Tuning an antibody against an XRE-family helix-turn-helix domain

The surface this antibody covers spans several helices and the loops beside them, where hydrophobic side chains lie next to a cluster of acidic ones. It belongs to the XRE-family helix-turn-helix domain of a DNA-binding transcriptional regulator from the Terrabacteria group.

Target sequence: MNNSLRAIRKSKGVTQAFISRELGYSYPSGYANIEMGRVKLSLHNAMKIAEILNVDVEDIFFDDELHTKGKKNNSA

Starting antibody Fv: VH: QVQLVQSGAEVKKPGASVKVSCKAFGYNLLYRSIHWVRQAPGQGLEWVGWIRFYSGNTNYAQKFQGRVTMTRDTSISTAYMELSRLRSDDTAVYYCARFALGDDKGHIWGQGTMVTVSS VL: DIQMTQSPSSVSASVGDRVTIACRASESVSFLLNWYQQRPGKAPQLLIYAASNLQSGVPSRFSGSGSGTDFTLTINSLQPEDFATYYCQQTFSDPYTFGGGTKLEIK

Co-folded model of the target and the binder:
């Protein structure tokens, strides 16, 4: 689950179906799977979603696992 | 460690232009916007606009449309704001800033650049 | 544009007091509301982001609440270093408008 992306999308009042359509998916589940974490959020899609939501890519795209530098030791 | 460092103070005459720079250190701005905010002496904060670093796309407050131009040079991580046809009421400290929506480490302000417009 | 209205515009208070500053948006900004402290001659500093999240390093006597159109910054047990001007800012839509500010003076 991509909680930051979900929170930002909801705060902007934008539906999953709308984003899915704007990304070129035939079904609403295209975007929903990204938000749920079933499909990895790519940089390409992050850039398109950021444009749709009028936010910075880094507000929704967490290459932050690489930025956090500390060990991620809690994967349960 | 992440800093936004702005160019020095400017004194200008009415009708001139000013170009303020904002250089990032310790961070890659490519996937962020740089915002510009000004503050006249003794007054509140006024949003001027933003530039998205990777695309060069801009959005300006209506008040500044036609007088402000924001640009960037990705090779040196520097954003620029140019304000033309200056008036005395453009006298202000001009800040560049990064604003994050949910990440407290993404908020950074430059130190400000005083622009004084006087005859 | 979304107008941000702060009240009061100024307040005088004593050390130890509880101070409340209100910010009202002309239309909903959801939780996308920041609070800043600005000391004279300095750039603004973030206190609260996303309405209620305390910025790292900010004393716990500061807190934020609200969503939609009505937001509050609270300072419990005011300290001498809290003399400053406080601004709210919405980041829901362009332009990212600021409130008019609240000048806090220590008696």
């Amino acid at each position: 689950m991509n909680n930051s992306l979900r929170a930002i999308r909801k705060s902007k009042g934008v539906t999953q179906a709308f984003i899915s359509r704007e990304l070129g998916y035939s079904y609403p589940s295209g975007y929903a799977n990204i938000e749920m974490g079933r499909v990895k959020l790519s940089l390409h899609n992050a850039m398109k979603i950021a444009e749709i939501l009028n936010v910075d890519v880094e507000d929704i795209f967490f290459d932050d696992e690489l930025h956090t530098k500390g060990k991620k030791n809690n994967s349960a | 460690q992440v800093q936004l460092v702005q160019s020095g103070a400017e004194v200008k005459k009415p009708g001139a232009s000013v170009k303020v720079s904002c250089k990032a250190f310790g961070y890659n701005l490519l996937y962020r916007s740089i915002h510009w905010v000004r503050q006249a002496p003794g007054q509140g904060l006024e949003w001027v606009g933003w530039i998205r670093f990777y695309s060069g796309n801009t959005n300006y407050a209506q008040k500044f449309q036609g007088r402000v131009t924001m640009t960037r040079d990705t090779s040196i991580s520097t954003a620029y704001m140019e304000l033309s046809r200056l008036r005395s009421d453009d006298t202000a400290v001009y800040y560049c800033a990064r604003f994050a929506l949910g990440d407290d480490k993404g908020h950074i302000w430059g130190q400000g650049t005083m622009v004084t417009v006087s005859s | 544009d979304i107008q941000m209205t702060q009240s009061p515009s100024s307040v005088s208070a004593s050390v130890g007091d509880r101070v409340t500053i209100a910010c009202r948006a002309s239309e909903s900004v959801s939780f996308l509301l920041n609070w800043y402290q600005q000391r004279p001659g300095k750039a603004p500093q973030l206190l609260i982001y996303a309405a209620s999240n305390l910025q790292s390093g900010v004393p716990s006597r500061f807190s934020g609440s609200g969503s939609g159109t009505d937001f509050t910054l609270t300072i419990n047990s005011l300290q001498p270093e809290d003399f400053a001007t406080y601004y709210c800012q919405q980041t829901f839509s362009d332009p990212y408008t600021f409130g008019g500010g609240t000048k806090l003076e220590i008696k």

H: and L: mark the antibody's heavy and light chains, and residues without a prefix belong to the target. Numbering runs sequentially along each chain. Each trial makes a replacement in the baseline, the best design so far. All structures and outcomes here are computed predictions about the interface, not measurements.

Trial 1. Problem: What does H:Y31F do in the CDR-H1 loop? Solution: Predicted binding is about the same, and the baseline stays. Phenylalanine rests against Leu43, Val57 and Glu58 as tyrosine does, and also reaches Leu66. The tyrosine hydroxyl appears to add little on this partly hydrophobic patch.

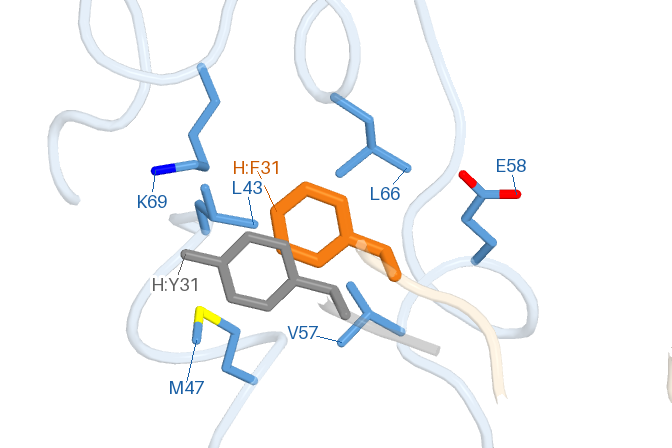
H:Y31F, with the old side chain in gray, the new one in orange, and target residues including Leu43, Val57, Glu58 and Leu66 in blue. In every panel, a dashed line is a polar contact in that particular model; the discussion ignores those that don't recur across predictions.

Trial 2. Problem: How does H:Y31P fare at the same position? Solution: It is predicted to weaken binding greatly, so tyrosine stays. The contacts with Leu43, Val57 and Glu58 cannot be compared, because the variant has no reliable placement on the target. Proline restricts the backbone and lacks an amide hydrogen, either of which might disrupt this loop.

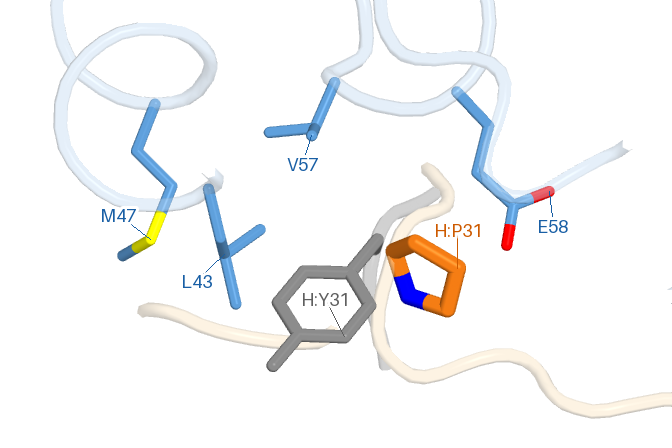
H:Y31P laid onto the earlier design's pose, near Leu43, Met47, Val57 and Glu58.

Trial 3. Problem: What follows from H:G102L in CDR-H3? Solution: This replacement is expected to help, and it enters the baseline. Glycine has no lasting contact with the target, whereas leucine lies against Ser4 and Ile8. Covering the hydrophobic Ile8 probably outweighs the contact lost between L:Leu32 and Ser11.

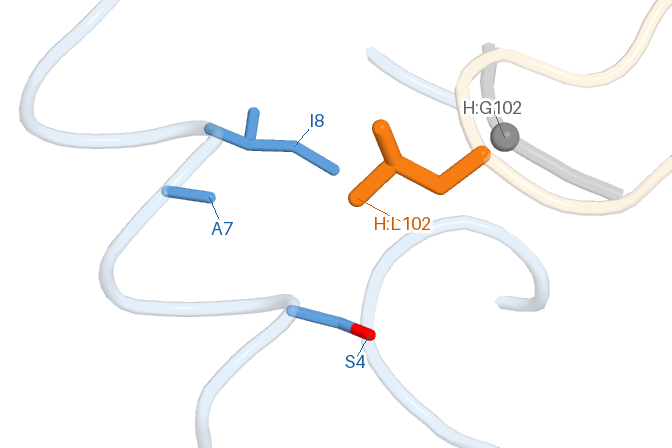
H:G102L beside Ser4, Ala7 and Ile8.

Trial 4. Problem: What happens when H:Y31G removes the ring from this CDR-H1 position? Solution: Little change in binding is predicted, and tyrosine is retained. Its packing against Leu43, Val57, Glu58 and, in this baseline, Leu66 disappears. Instead, the glycine backbone hydrogen-bonds to that of Glu58, and H:Asn28 bonds to the Leu66 backbone. These bonds may make up for the ring.

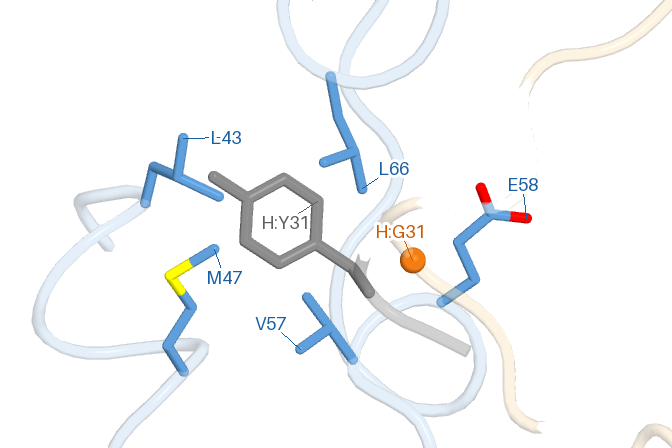
H:Y31G with Leu43, Val57, Glu58 and Leu66.

Trial 5. Problem: How does CDR-H1 respond to H:S33P? Solution: The replacement is expected to hurt badly and is dropped. Serine hydrogen-bonds to Asp56 through both its backbone and its side chain. The variant yields no dependable pose, but proline has neither an amide hydrogen nor a hydroxyl to offer the carboxylate, which is a plausible cause.

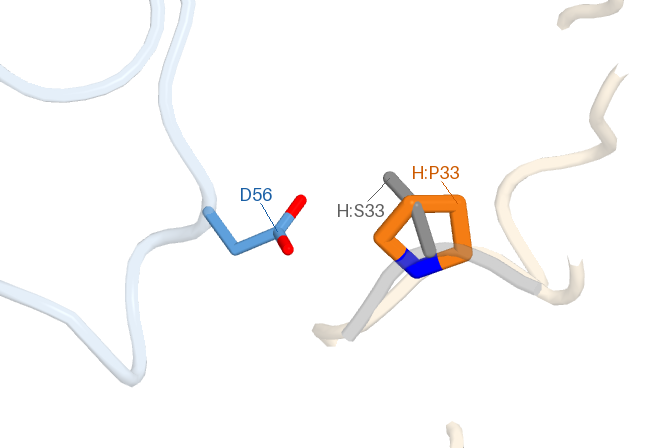
H:S33P next to Asp56.

Trial 6. Problem: Does the kind of positive charge matter in CDR-H1, as tested by H:R32K? Solution: Modelled binding is essentially unchanged, and arginine stays. Arginine lies against Asp56 and Glu58 and forms salt bridges with Glu58 and Asp59. Lysine keeps only the Glu58 interactions, but H:Arg98 gains a salt bridge to Asp56, which may compensate.

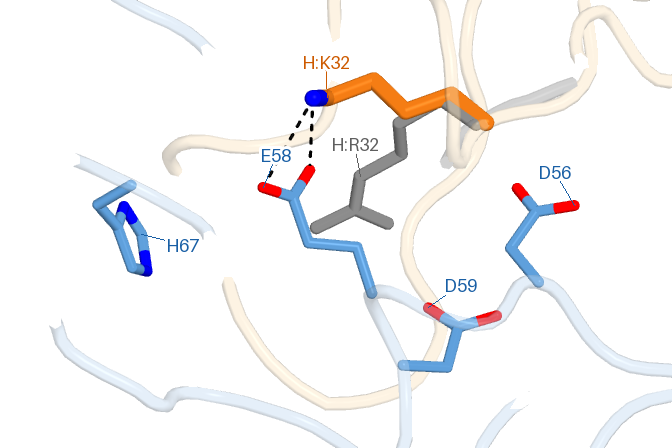
H:R32K among Asp56, Glu58 and Asp59.

Trial 7. Problem: What is the effect of H:K105P in CDR-H3? Solution: The prediction is neutral, so the baseline stands. Neither residue holds a steady contact with the target, and H:Arg32 loses its packing against Asp56 at no evident cost. Proline seems tolerable at this position outside the contact surface.

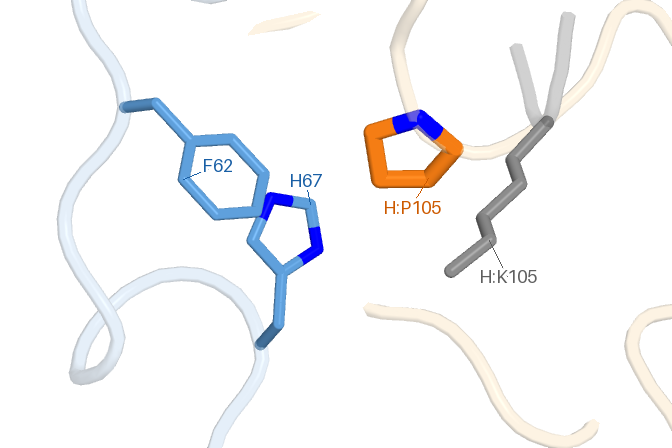
H:K105P with Phe62 and His67.

Trial 8. Problem: What does H:R52L do in CDR-H2? Solution: Binding is predicted to weaken sharply, and arginine is kept. It hydrogen-bonds to Asn54 and the Val55 backbone and forms a salt bridge with Asp56. A leucine side chain can supply none of this, a likely explanation, although the variant cannot be placed with confidence.

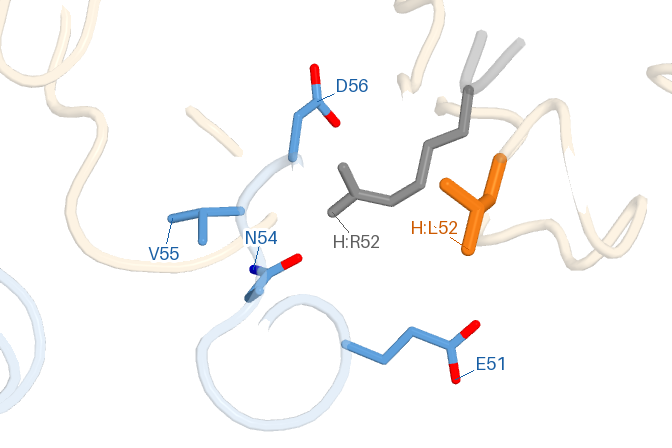
H:R52L near Glu51, Asn54, Val55 and Asp56.

Trial 9. Problem: How does H:L101V fare in CDR-H3? Solution: It is expected to hurt and is set aside. Valine keeps leucine's packing against Ile8, Val55 and Asp59 and its backbone bond to Asp59, so the local contacts do not explain the result. Elsewhere, L:Leu32 regains Ser11, but H:Arg32 loses its packing against Asp56, L:Phe31 leaves Ala7, and L:Asp94 loses a hydrogen bond to Asn54. The shorter side chain may subtly change how the antibody sits.

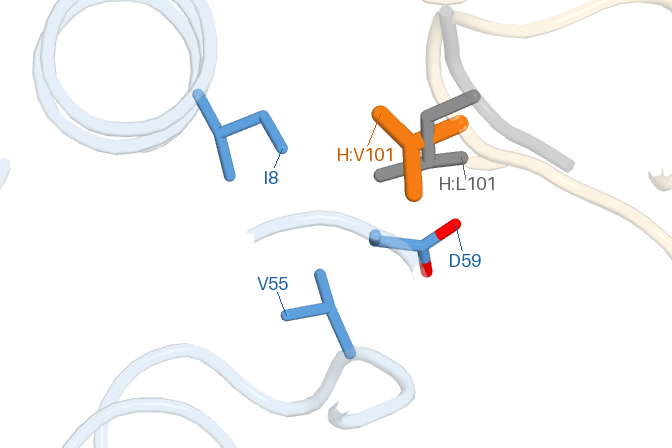
H:L101V with Ile8, Val55 and Asp59.

Trial 10. Problem: What does H:Y31F do now that the baseline carries H:Leu102? Solution: Once more it makes no real difference to predicted binding, and tyrosine remains. Both rings meet Leu43, Val57 and Glu58, but this time only tyrosine reaches Leu66. That contact comes and goes without apparent consequence.

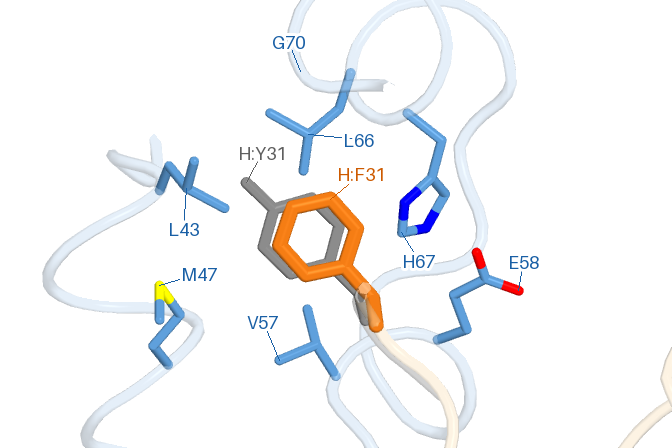
H:Y31F near Leu43, Val57, Glu58 and Leu66.

Trial 11. Problem: What comes of H:S33N in CDR-H1? Solution: Weaker binding is predicted, so the baseline holds. Asparagine preserves the backbone bond to Asp56 but loses serine's side-chain bond, and the pose shifts. H:Arg52 loses its links to Asn54 and Asp56, and H:Arg32 its salt bridge to Asp59. A new bridge from H:Arg98 to Asp56 apparently cannot repay these losses.

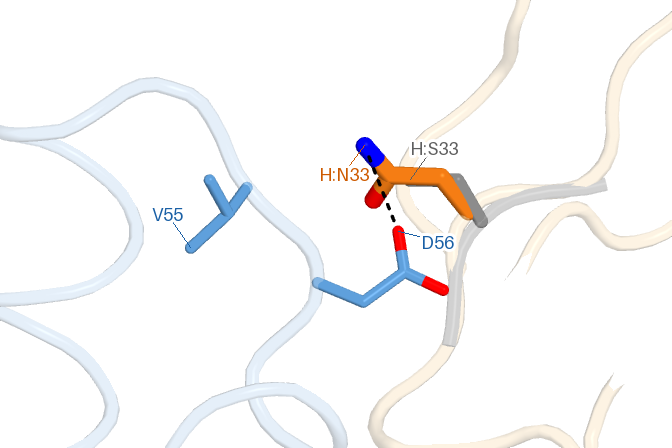
H:S33N beside Val55 and Asp56, with the old binder laid onto the new pose.

Trial 12. Problem: How does L:S30R in CDR-L1 affect the design? Solution: It is predicted to strengthen binding and is carried forward. Serine simply touches Ser11, while arginine hydrogen-bonds to the backbones of Lys10 and Ser11 and lies along Lys12 and Gly13. A helix ends here, and its exposed carbonyls probably suit arginine's hydrogen-bond donors. H:Leu102 also gains Ala7 and Ser11, and L:Leu32 regains Ser11. In exchange, H:Tyr31 leaves Leu66, H:Arg32 loses packing against Asp56, and H:Leu101 loses its backbone bond to Asp59.

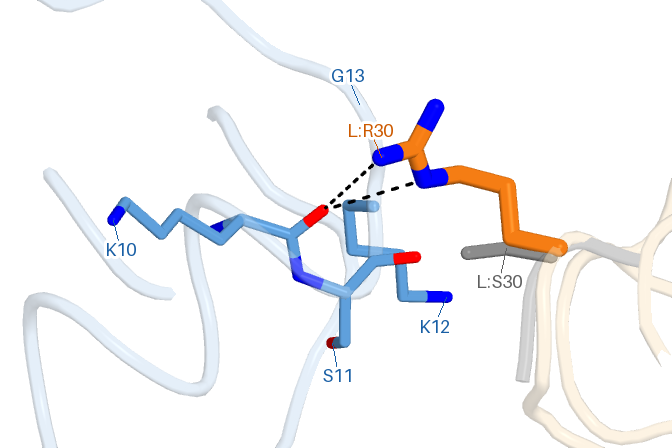
L:S30R with Lys10, Ser11, Lys12 and Gly13.

Trial 13. Problem: What does H:S33R do back in CDR-H1? Solution: Stronger binding is expected, and this becomes the baseline. Arginine keeps the backbone bond to Asp56 and swaps serine's side-chain bond for a salt bridge. It also rests against Val55 and Asp56 and hydrogen-bonds to both the side chain and backbone of Asn54. H:Arg52 again gives up Asn54 and Asp56, but here the new residue takes over those interactions, which may be why arginine fares better than asparagine.

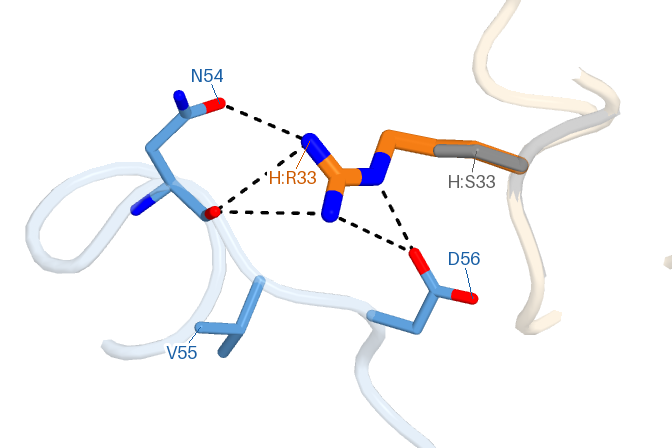
H:S33R beside Asn54, Val55 and Asp56, with the old binder laid onto the new pose.

Trial 14. Problem: How does CDR-H3 respond to H:L102P? Solution: The replacement is predicted to weaken binding, so leucine stays. Leucine spans Ala7, Ile8 and Ser11, whereas proline reaches only Ile8. L:Leu32 and the L:Thr91 backbone pick up contacts with Lys12, but these seem insufficient to offset the reduced coverage of the helix.

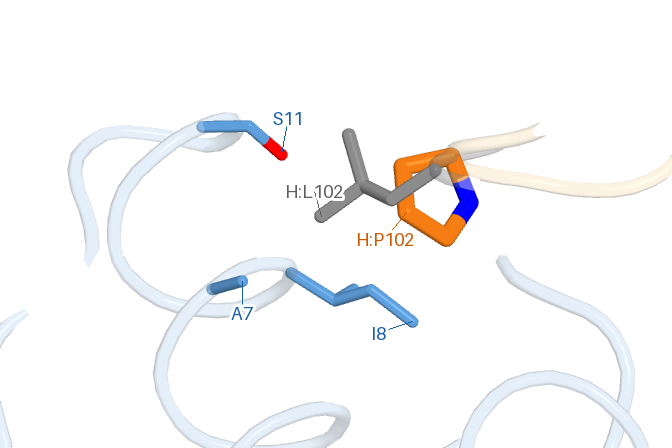
H:L102P near Ala7, Ile8 and Ser11.

Trial 15. Problem: What is the effect of L:S93A in CDR-L3? Solution: It is expected neither to help nor to hurt, and is not adopted. Serine only grazes Lys12, and alanine makes no lasting contact, so there is probably little to lose.

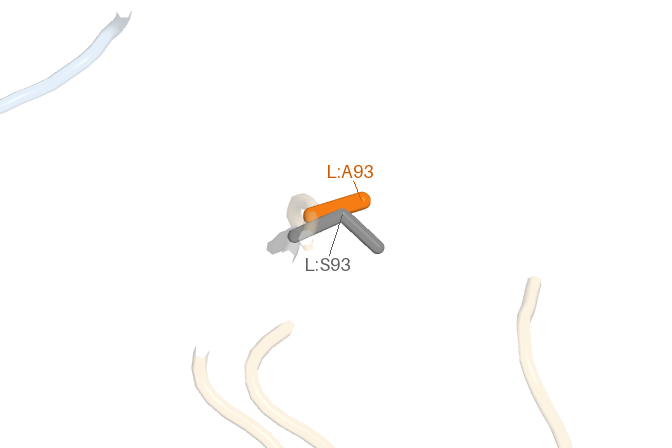
L:S93A, with no target residue close enough to be drawn.

Trial 16. Problem: What follows from H:A100G in CDR-H3? Solution: Computed binding stays level, and alanine remains. Either residue just brushes Asp59, suggesting that the methyl group matters little. L:Leu32 gains contact with Lys12 without evident benefit.

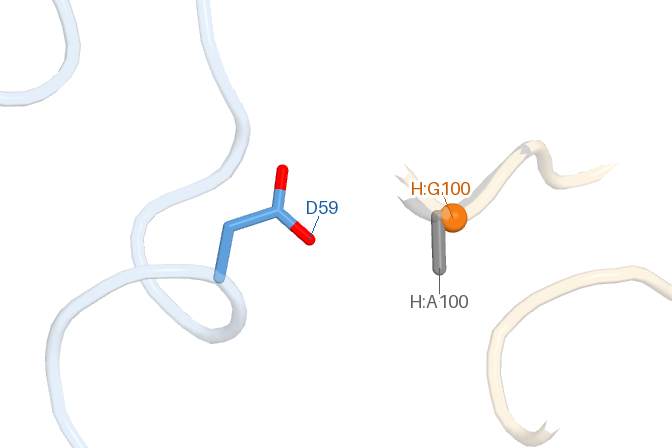
H:A100G next to Asp59.

Trial 17. Problem: How does H:R32K fare with H:Arg33 as its neighbor? Solution: The predicted effect is again negligible, and arginine stays. The pose shifts, and lysine keeps the packing and salt bridge with Glu58 while letting go of Asp56 and Asp59. L:Leu32 picks up Lys12. Both lysine trials suggest that a positive charge paired with Glu58 may be enough here.

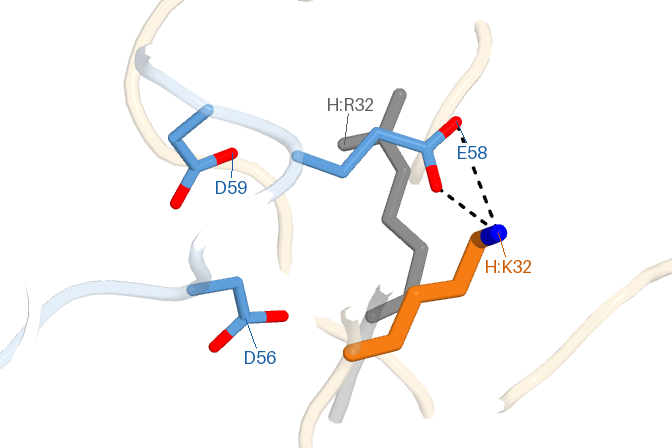
H:R32K with Asp56, Glu58 and Asp59.

Trial 18. Problem: What does L:F92W do in CDR-L3? Solution: It is expected to hurt, and phenylalanine is kept. Both residues lie against Lys12 and bond to it through their backbone. However, L:Arg30 loses its bond to the Ser11 backbone and its contact with Gly13, so the larger ring may disturb this neighbor.

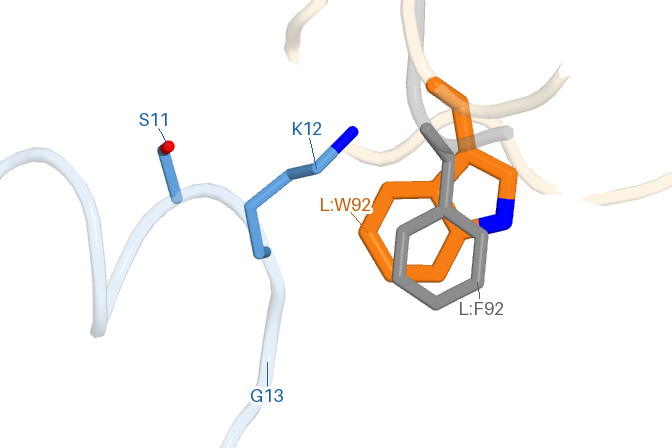
L:F92W beside Ser11, Lys12 and Gly13.

The best design overall carries H:S33R+H:G102L+L:S30R. It is predicted to bind far better than the starting antibody, and its interface is modelled with confidence.

Final sequence: VH: QVQLVQSGAEVKKPGASVKVSCKAFGYNLLYRRIHWVRQAPGQGLEWVGWIRFYSGNTNYAQKFQGRVTMTRDTSISTAYMELSRLRSDDTAVYYCARFALLDDKGHIWGQGTMVTVSS VL: DIQMTQSPSSVSASVGDRVTIACRASESVRFLLNWYQQRPGKAPQLLIYAASNLQSGVPSRFSGSGSGTDFTLTINSLQPEDFATYYCQQTFSDPYTFGGGTKLEIK

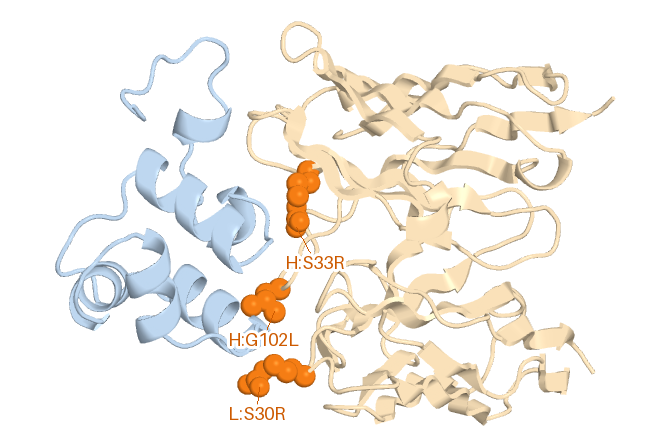
The whole final complex, with the target in pale blue, the binder in pale orange, and the side chains that differ from the start as orange spheres.

The predictions favor positive charges and hydrogen-bond donors facing the target's acidic stretch from Asn54 to Asp59. H:Arg33 engages Asn54 and Asp56, H:Arg52 bonds to the Val55 backbone, and H:Arg32 pairs with Glu58 and Asp59, although lysine serves about as well at that last position. Nearby, H:Tyr31 and H:Tyr54 cover Leu43, Met47 and Val57. The H:Tyr31 ring appears dispensable, while H:Tyr54 is untested.

On the helix around Ile8, the predictions favor hydrophobic side chains with enough reach, namely H:Leu101 and H:Leu102. At the end of that helix, they favor a long donor, L:Arg30, for the exposed backbone, with L:Phe92 against Lys12.

They argue against proline at heavy positions 31, 33 and 102, leucine in place of H:Arg52, and asparagine at heavy position 33. Even conservative replacements such as H:L101V and L:F92W are expected to hurt, keeping their own contacts while others around them are lost.